Designing a helical minibinder against a DUF6036 domain

This site posed a problem of mixed chemistry: aromatic and aliphatic side chains lay beside acidic loops and exposed backbone. A binder had to cover the greasy parts without burying polar groups that had no partner. The target was a DUF6036 domain-containing protein from a Euryarchaeota archaeon, and the binder had 72 residues.

Target sequence: MEEDLLNLLKLLREKRVKYAVHDGFAVGYYSEPRATRDVDLIVLAKDIPRVQKLLPEMYREGERYVLEMTPLYVEIWEASSDHDLLSLKRRKAKRVMIGEEETVVYLLSPEDLIIKKLDRFSYKDRIDIRAILDSVKVNTEYIRRWVVLRRDLMRRWKEVAEDTARIDRERREKGFL

Starting binder: SKRIIKRAERLIKRAAKLLKKENSSLLKRIYDIYMEYRNAEKNGEPASLSDTAISLLFSQIEAYLERLEAKQ

Backbone model:
């Protein structure tokens, strides 16, 4: 069971399928550790048919593909936007223990993870962005180059900065009260 | 598994050196997981926790501790 995730990631590397982990595990890796029940990958859209042949048990569910690896499951999303494609090129290789074996796992960069979350911007995404910004140094100029392309992204980026400052101020005030 | 127990033991030592406080929530979390696996092994039973999920969590903890070590 635990070997299934390890075997999947090794298979993708062996078959030269480019992937990057995003969402929950990547956030926990760059920020405060958190339990994960699933592993989220992005894969080049052109490689999905090949992955399907390699993994006949993979099934489509809405906009994603699912592999059940009880007690975890893996969600695979198609990388199709310009940002998705660049994110895969900029992915970070990390040594991660899975089960009893150390292997290389590819994660989205912290910057690209933030940009993807600004695009979705759920309440949880907002919390995740703040957690990353509090935990690792990020290239804010690179983030700005992407967010200026859309007014809503620029607004959301500013809101995250304001939320962080307000929350930090409130924490300081409570600590003095 | 025995590997998770050994990994937890190493993480406890590493975290204790870096955090200087025994009651940090992270140190307690690692210790609670360690005890869960240790007790399961003692009873000859599989742990109630997912080995893969815990392994992934421990990888995140190792990354976190590496960042703290880099600040020293």
């Amino acid at each position: 069971m635990e070997e299934d995730l390890l075997n999947l990631l090794k298979l993708l590397r062996e078959k030269r399928v480019k992937y990057a982990v995003h969402d929950g595990f990547a956030v926990g890796y760059y920020s405060e550790p958190r339990a994960t029940r699933d592993v989220d990958l992005i894969v080049l859209a052109k490689d999905i048919p090949r992955v399907q042949k390699l993994l006949p048990e993979m099934y489509r569910e809405g906009e994603r593909y699912v592999l059940e690896m009880t007690p975890l499951y893996v969600e695979i999303w198609e990388a199709s936007s310009d940002h998705d494609l660049l994110s895969l090129k900029r992915r970070k290789a990390k040594r991660v223990m899975i089960g009893e074996e150390e292997t290389v796992v590819y994660l989205l960069s912290p910057e690209d993870l933030i940009i993807k979350k600004l695009d979705r911007f759920s309440y949880k995404d907002r919390i995740d962005i703040r957690a990353i910004l509090d935990s690792v140094k990020v290239n804010t100029e690179y983030i700005r180059r992407w967010v200026v392309l859309r007014r809503d992204l620029m607004r959301r980026w500013k809101e995250v900065a304001e939320d962080t400052a307000r929350i930090d101020r409130e924490r300081r005030e409570k600590g003095f009260l | 598994s025995k590997r998770i127990i050994k990994r937890a033991e190493r993480l406890i030592k590493r975290a204790a050196k870096l955090l200087k406080k025994e009651n940090s929530s992270l140190l307690k979390r690692i210790y609670d997981i360690y005890m869960e696996y240790r007790n399961a092994e003692k009873n000859g039973e599989p742990a109630s926790l997912s080995d893969t999920a815990i392994s992934l969590l421990f990888s995140q903890i190792e990354a976190y501790l590496e960042r703290l070590e880099a600040k020293q």

All structures and outcomes here came from computational prediction and may not reflect real binding. Each variant was built on the current lead, the best design up to that point, and compared with it.

1. With S to E at position 1 and S to L at position 55 in place, the binder was predicted to fall far behind the starting design. Binder S55, in the third helix, had hydrogen-bonded to the backbone of target G99, while S1 only grazed target E100. Leucine has no hydroxyl for that bond, and glutamate could repel E100. The variant could not be placed reliably on the target, so neither explanation could be checked.

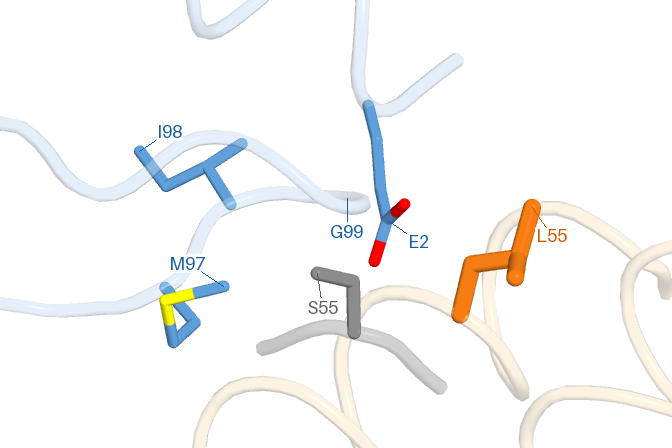
S to L at position 55 near target M97, I98 and G99, with the old side chain gray, the new one orange and target residues blue. Only one of the repeated predictions is pictured each time, with dashes for its possible hydrogen bonds; the text counts only contacts that most of the models share.

2. Applied to the starting design, S to T at position 59 was predicted to be highly beneficial. The serine had hydrogen-bonded to the backbone of target M97, whereas the threonine rested against target F25, Y29 and V96. Its extra methyl group probably filled a small hydrophobic space. Binder S1 also gained a hydrogen bond to target E100, although binder L57 loosened from target P33 and R34. This became the current lead.

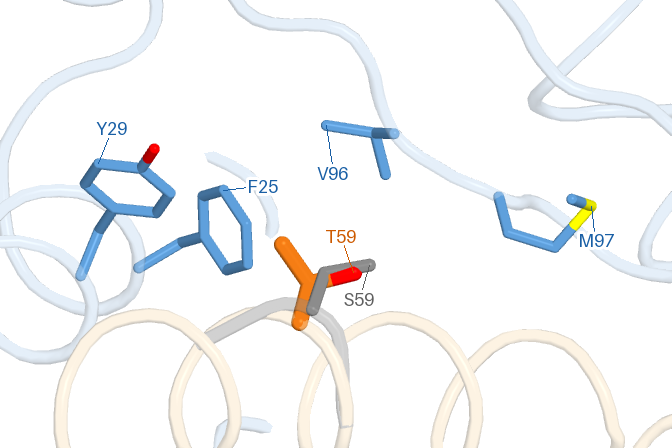
S to T at position 59, with target F25, Y29, V96 and M97.

3. Following Q to H at position 60, modelled binding was much weaker. Binder Q60 had nestled among target F25, G28, Y29 and P33 and hydrogen-bonded to the backbone of R34. No trustworthy pose emerged with histidine. A rigid ring may be unable to reproduce the reach and bonding geometry of glutamine's flexible amide.

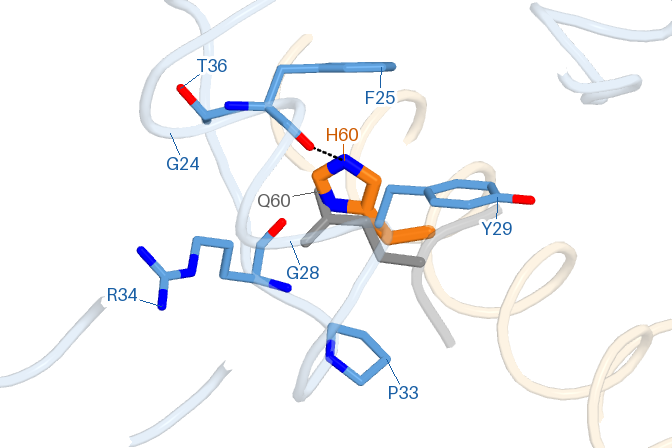
Q to H at position 60, with target F25, G28, Y29, P33 and R34.

4. With D to T at position 51 and L to M at position 56, the binder appeared to underperform the current lead in the prediction. Threonine replaced a like-charge approach to target E2 with hydrogen bonding. Methionine kept the leucine's contacts with target L5 and F25 and reached V39 and L72 as well. Both looked helpful, and although binder T59 lost touch with target F25, the contacts did not clearly explain the decline.

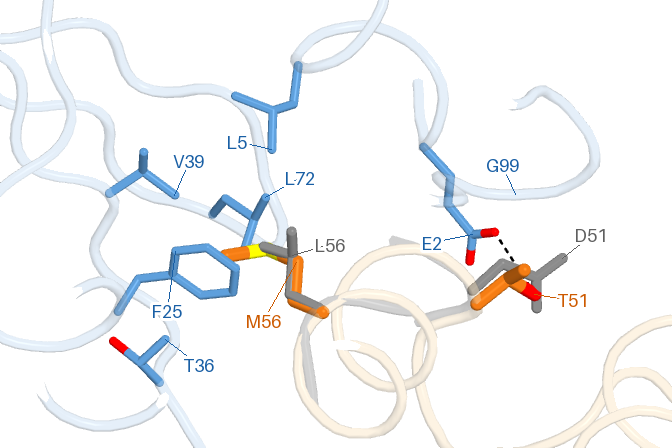
L to M at position 56 and D to T at position 51, with target E2, L5, F25, V39 and L72.

5. A to R at position 53 was predicted to be detrimental. The alanine had only brushed target L72. Arginine hydrogen-bonded to the backbone of target T36 but also lay against target R37, bringing positive charges together. The pose shifted, and binder S50 and T52 lost contact with target P71 and L5, respectively. Repulsion and added bulk plausibly outweighed the new bond.

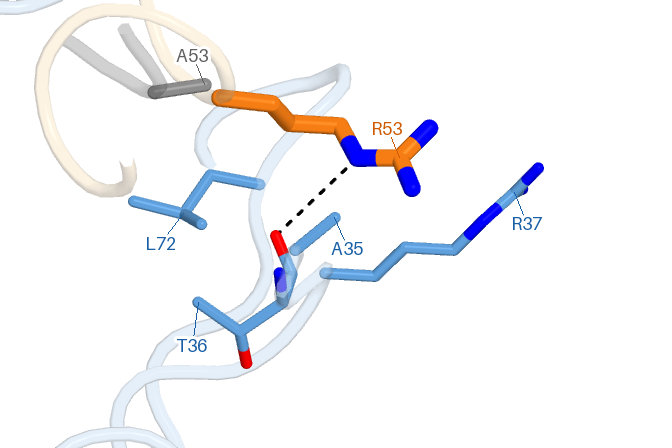
A to R at position 53, with target T36, R37 and L72.

6. After R to Y at position 29 and T to I at position 52, computed binding was weaker. Binder position 29 hardly reached target A35 with either residue. Isoleucine kept the threonine's packing against target E2, L5 and L72 and added M1, but gave up a hydrogen bond to the E2 backbone. That loss may have mattered, though the two mutations were not tested separately.

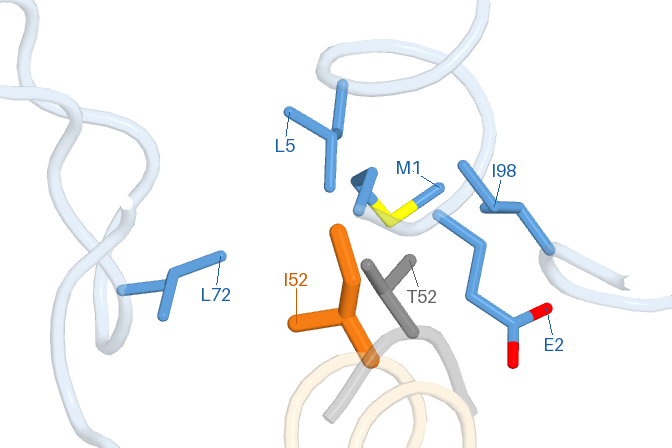
T to I at position 52, with target M1, E2, L5 and L72.

7. Carrying L to Y at position 57 and Y to G at position 64, the binder was predicted to trail the current lead. The new tyrosine sat more firmly on target P33 and R34 than the leucine had, but glycine abandoned the contacts of binder Y64 with target E32 and P33. Glycine also tends to destabilize helices, which might explain why nearby binder R67 lost its bond to the backbone of target S31.

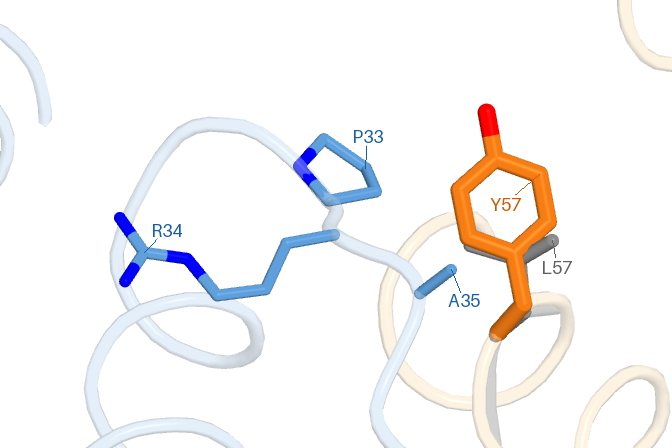
L to Y at position 57, with target P33, R34 and A35.

8. Together, R to F at position 7 and I to V at position 33 were predicted to benefit binding. In the first helix, binder R7 had hydrogen-bonded to the backbone of target M97; phenylalanine packed against that methionine instead, a favorable kind of pairing for an aromatic ring. Binder S55 also settled onto M97, while binder R3 traded its salt bridge with target E100 for a backbone hydrogen bond. Binder position 33 had no lasting target contact, so F7 was the likelier contributor, though it was not isolated. Both mutations entered the current lead.

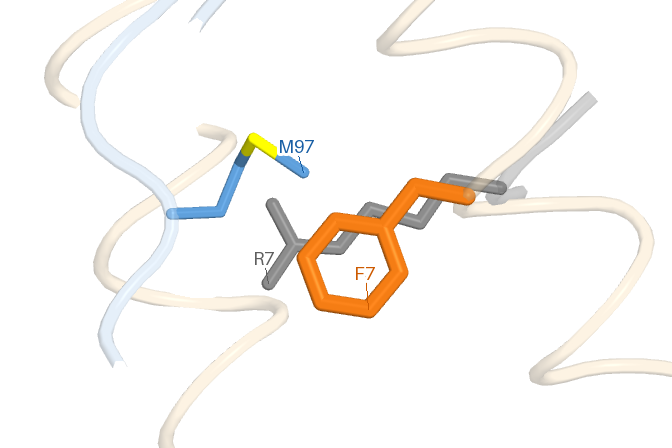
R to F at position 7, with target M97.

9. Following I to R at position 4, the binder was expected to bind more weakly. The isoleucine had just skimmed target G99, whereas arginine formed a salt bridge with target E100. However, binder S1 lost its side-chain hydrogen bond to E100 and binder R3 stopped packing there. The arginine may simply have displaced its neighbors from a partner they already engaged.

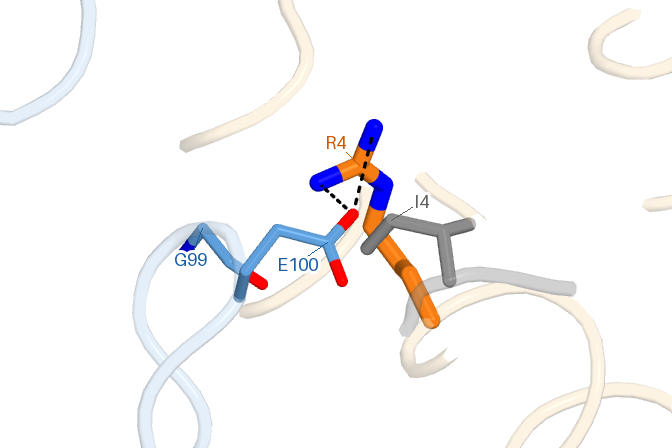
I to R at position 4, with target G99 and E100.

10. With Y to L at position 34 and A to T at position 47, the binder appeared in the model to outbind the current lead. Neither position, in the second helix and a loop respectively, touched the target consistently before or after. Elsewhere, binder I4 gained contact with target G99, binder L26 with target E32, and binder I30 with target P33. An indirect adjustment of the helices could have been responsible. Both mutations were carried forward.

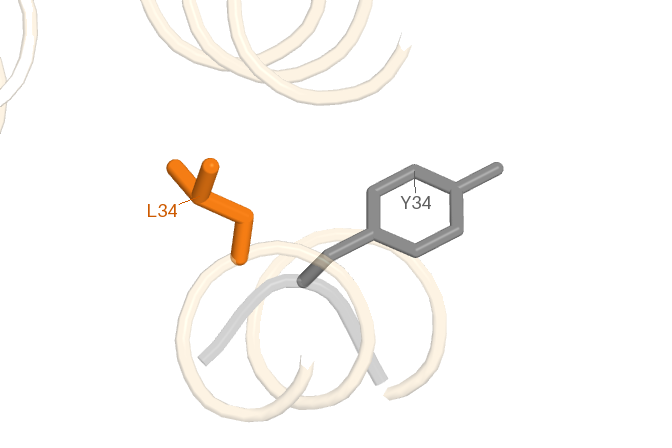
Y to L at position 34, with the old binder laid onto the new pose and no target residue close enough to draw.

11. The pair L to F at position 56 and I to D at position 61 was predicted to be highly detrimental. Phenylalanine extended beyond target F25 to L5, V39, I98 and V105, but aspartate nearly lost the isoleucine's contact with target P33. Binder L57 also came away from target P33 and R34. The ring may have been too bulky, or the carboxylate poorly suited to a nonpolar proline surface.

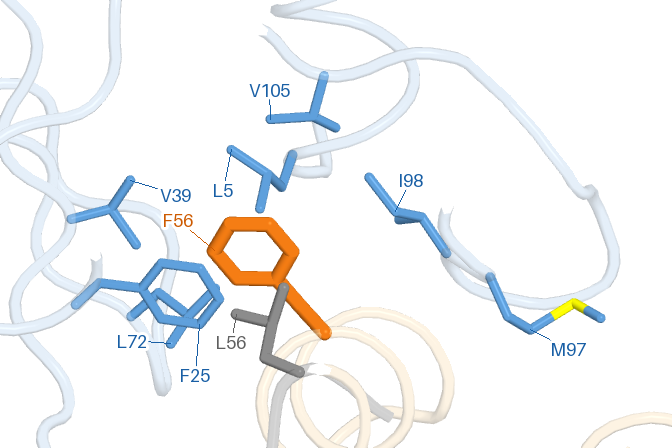
L to F at position 56, with target L5, F25, V39, I98 and V105.

12. After L to T at position 56, predicted binding was much weaker. Threonine still touched target F25, but binder Q60 lost its hydrogen bond to that residue's backbone. A shorter, more polar side chain probably filled this hydrophobic spot less well than leucine.

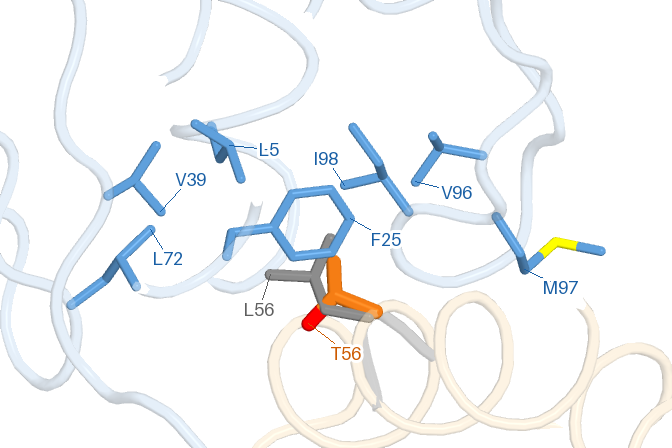
L to T at position 56, with target L5, F25 and V39.

13. With S to V at position 50 and R to S at position 67, the binder was modelled as far inferior to the current lead. Valine preserved the contact with target P71. Binder R67 had hydrogen-bonded to the backbone of target Y29 and S31 and lain against Y30 and V136, and serine kept none of this. Losing that long side chain was the more likely cause.

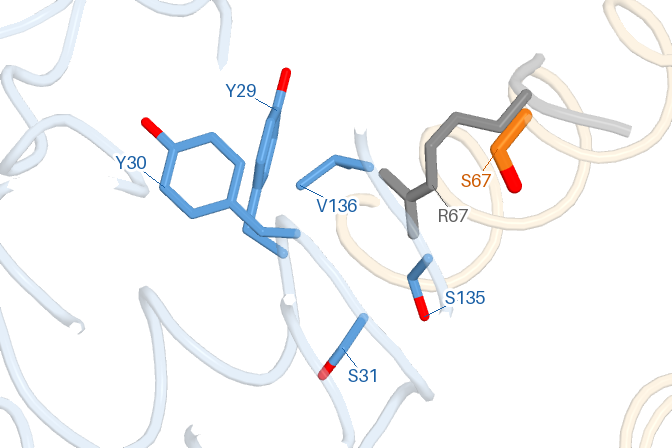
R to S at position 67, with target Y29, Y30, S31 and V136.

14. Applied together, R to H at position 3 and L to A at position 57 were predicted to hurt binding. Histidine retained the arginine's packing and backbone bond at target E100, but alanine no longer reached target P33 and R34. Binder I30 also left P33, and binder Q60 exchanged its bond to target F25 for one to T36. Thinner coverage of the proline loop was a plausible reason.

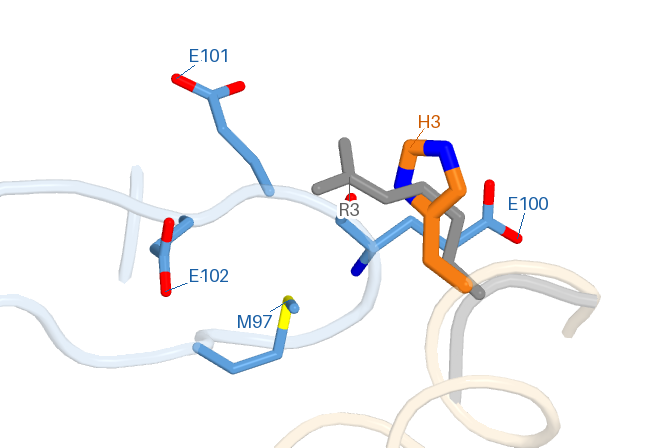
R to H at position 3, with target M97, E100, E101 and E102.

15. Following Q to Y at position 60 and R to M at position 67, expected binding dropped sharply. Both original residues had hydrogen-bonded to the target backbone, Q60 at F25 and R34, and R67 at Y29 and S31. Methionine's side chain cannot donate such bonds, and tyrosine is another rigid ring. The pose was too uncertain to interpret or to apportion the loss.

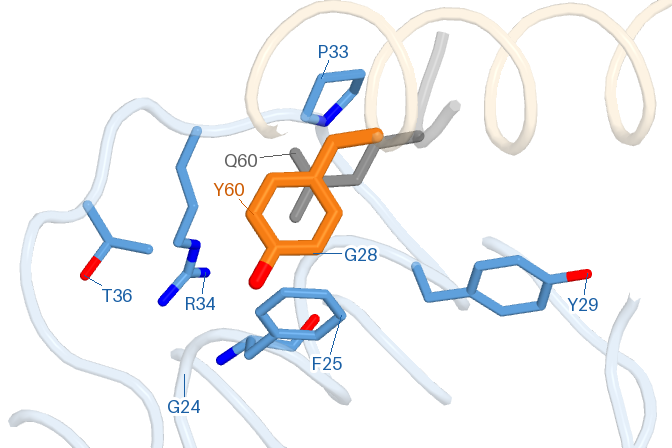
Q to Y at position 60, with target F25, Y29, P33 and R34.

16. With T to M at position 59, the binder was predicted to lag far behind the current lead. Methionine kept contact with target Y29 and V96 and added F25 and K94, but lacked the hydrogen bond that threonine by then made to the backbone of target M97. Binder S55 also stopped packing against target M97 and G99. The site seemed to suit a compact residue offering both a methyl and a hydroxyl.

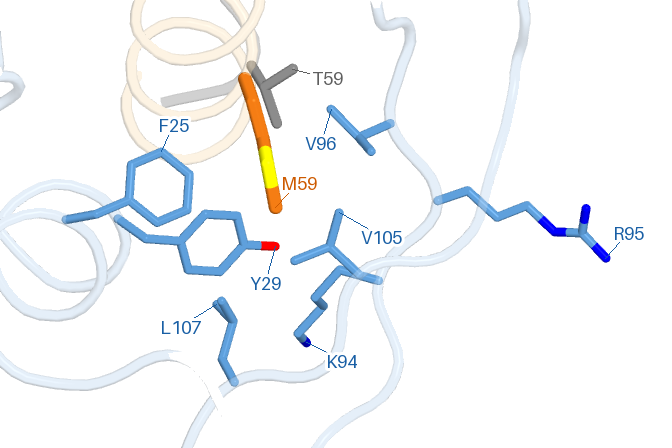
T to M at position 59, with target F25, Y29, K94 and V96.

17. Combining F to M at position 7 with L to V at position 56 was predicted to be very detrimental. The new residues still touched target M97 and F25, respectively, but binder S1 and I4 lost their packing on target E100 and G99. The contacts explained little of so large a drop, although valine resembled threonine in being shorter than leucine and less suited to a helix.

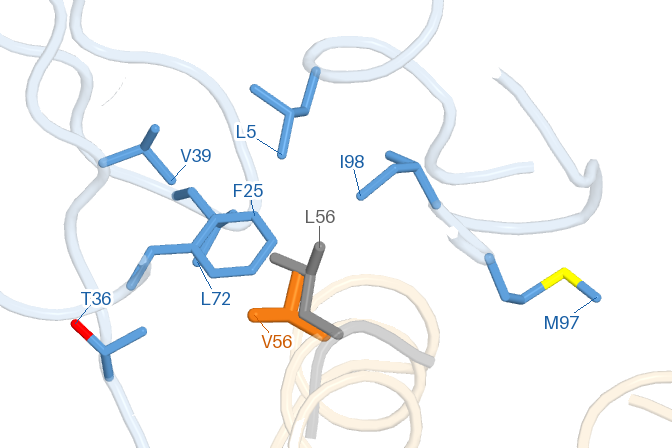
L to V at position 56, with target L5, F25, V39 and L72.

The best design overall was variant 10, predicted to bind far better than the start and modelled with a confident interface. It carried R to F at position 7, I to V at position 33, Y to L at position 34, A to T at position 47 and S to T at position 59.

Final binder: SKRIIKFAERLIKRAAKLLKKENSSLLKRIYDVLMEYRNAEKNGEPTSLSDTAISLLFTQIEAYLERLEAKQ

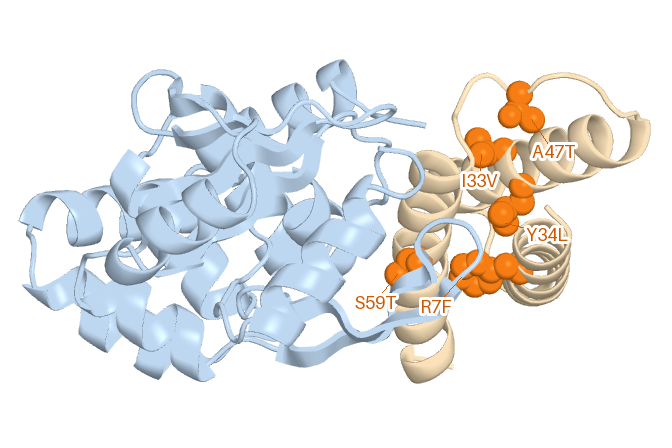
The final complex, with the target pale blue, the binder pale orange and side chains that differ from the start as orange spheres.

For this target, the predictions favored an interface carried by the binder's third helix. The clearest preferences, each supported by a single mutation, were threonine at 59 beside target Y29 and V96, glutamine at 60 bonding to the target backbone, and leucine at 56 against target F25. Paired mutations more tentatively supported a small hydroxyl at 55, a long hydrogen-bond donor such as arginine at 67, nonpolar or aromatic side chains at 57, 61 and 64 over target P33, and phenylalanine at 7 on target M97.

The predictions disfavored rings at binder position 60, a long side chain at 59, short branched residues at 56, and arginine at 4 or 53. Extra contacts often accompanied weaker predicted binding, so the model appeared to prefer side chains that fitted their space and preserved their neighbors' interactions.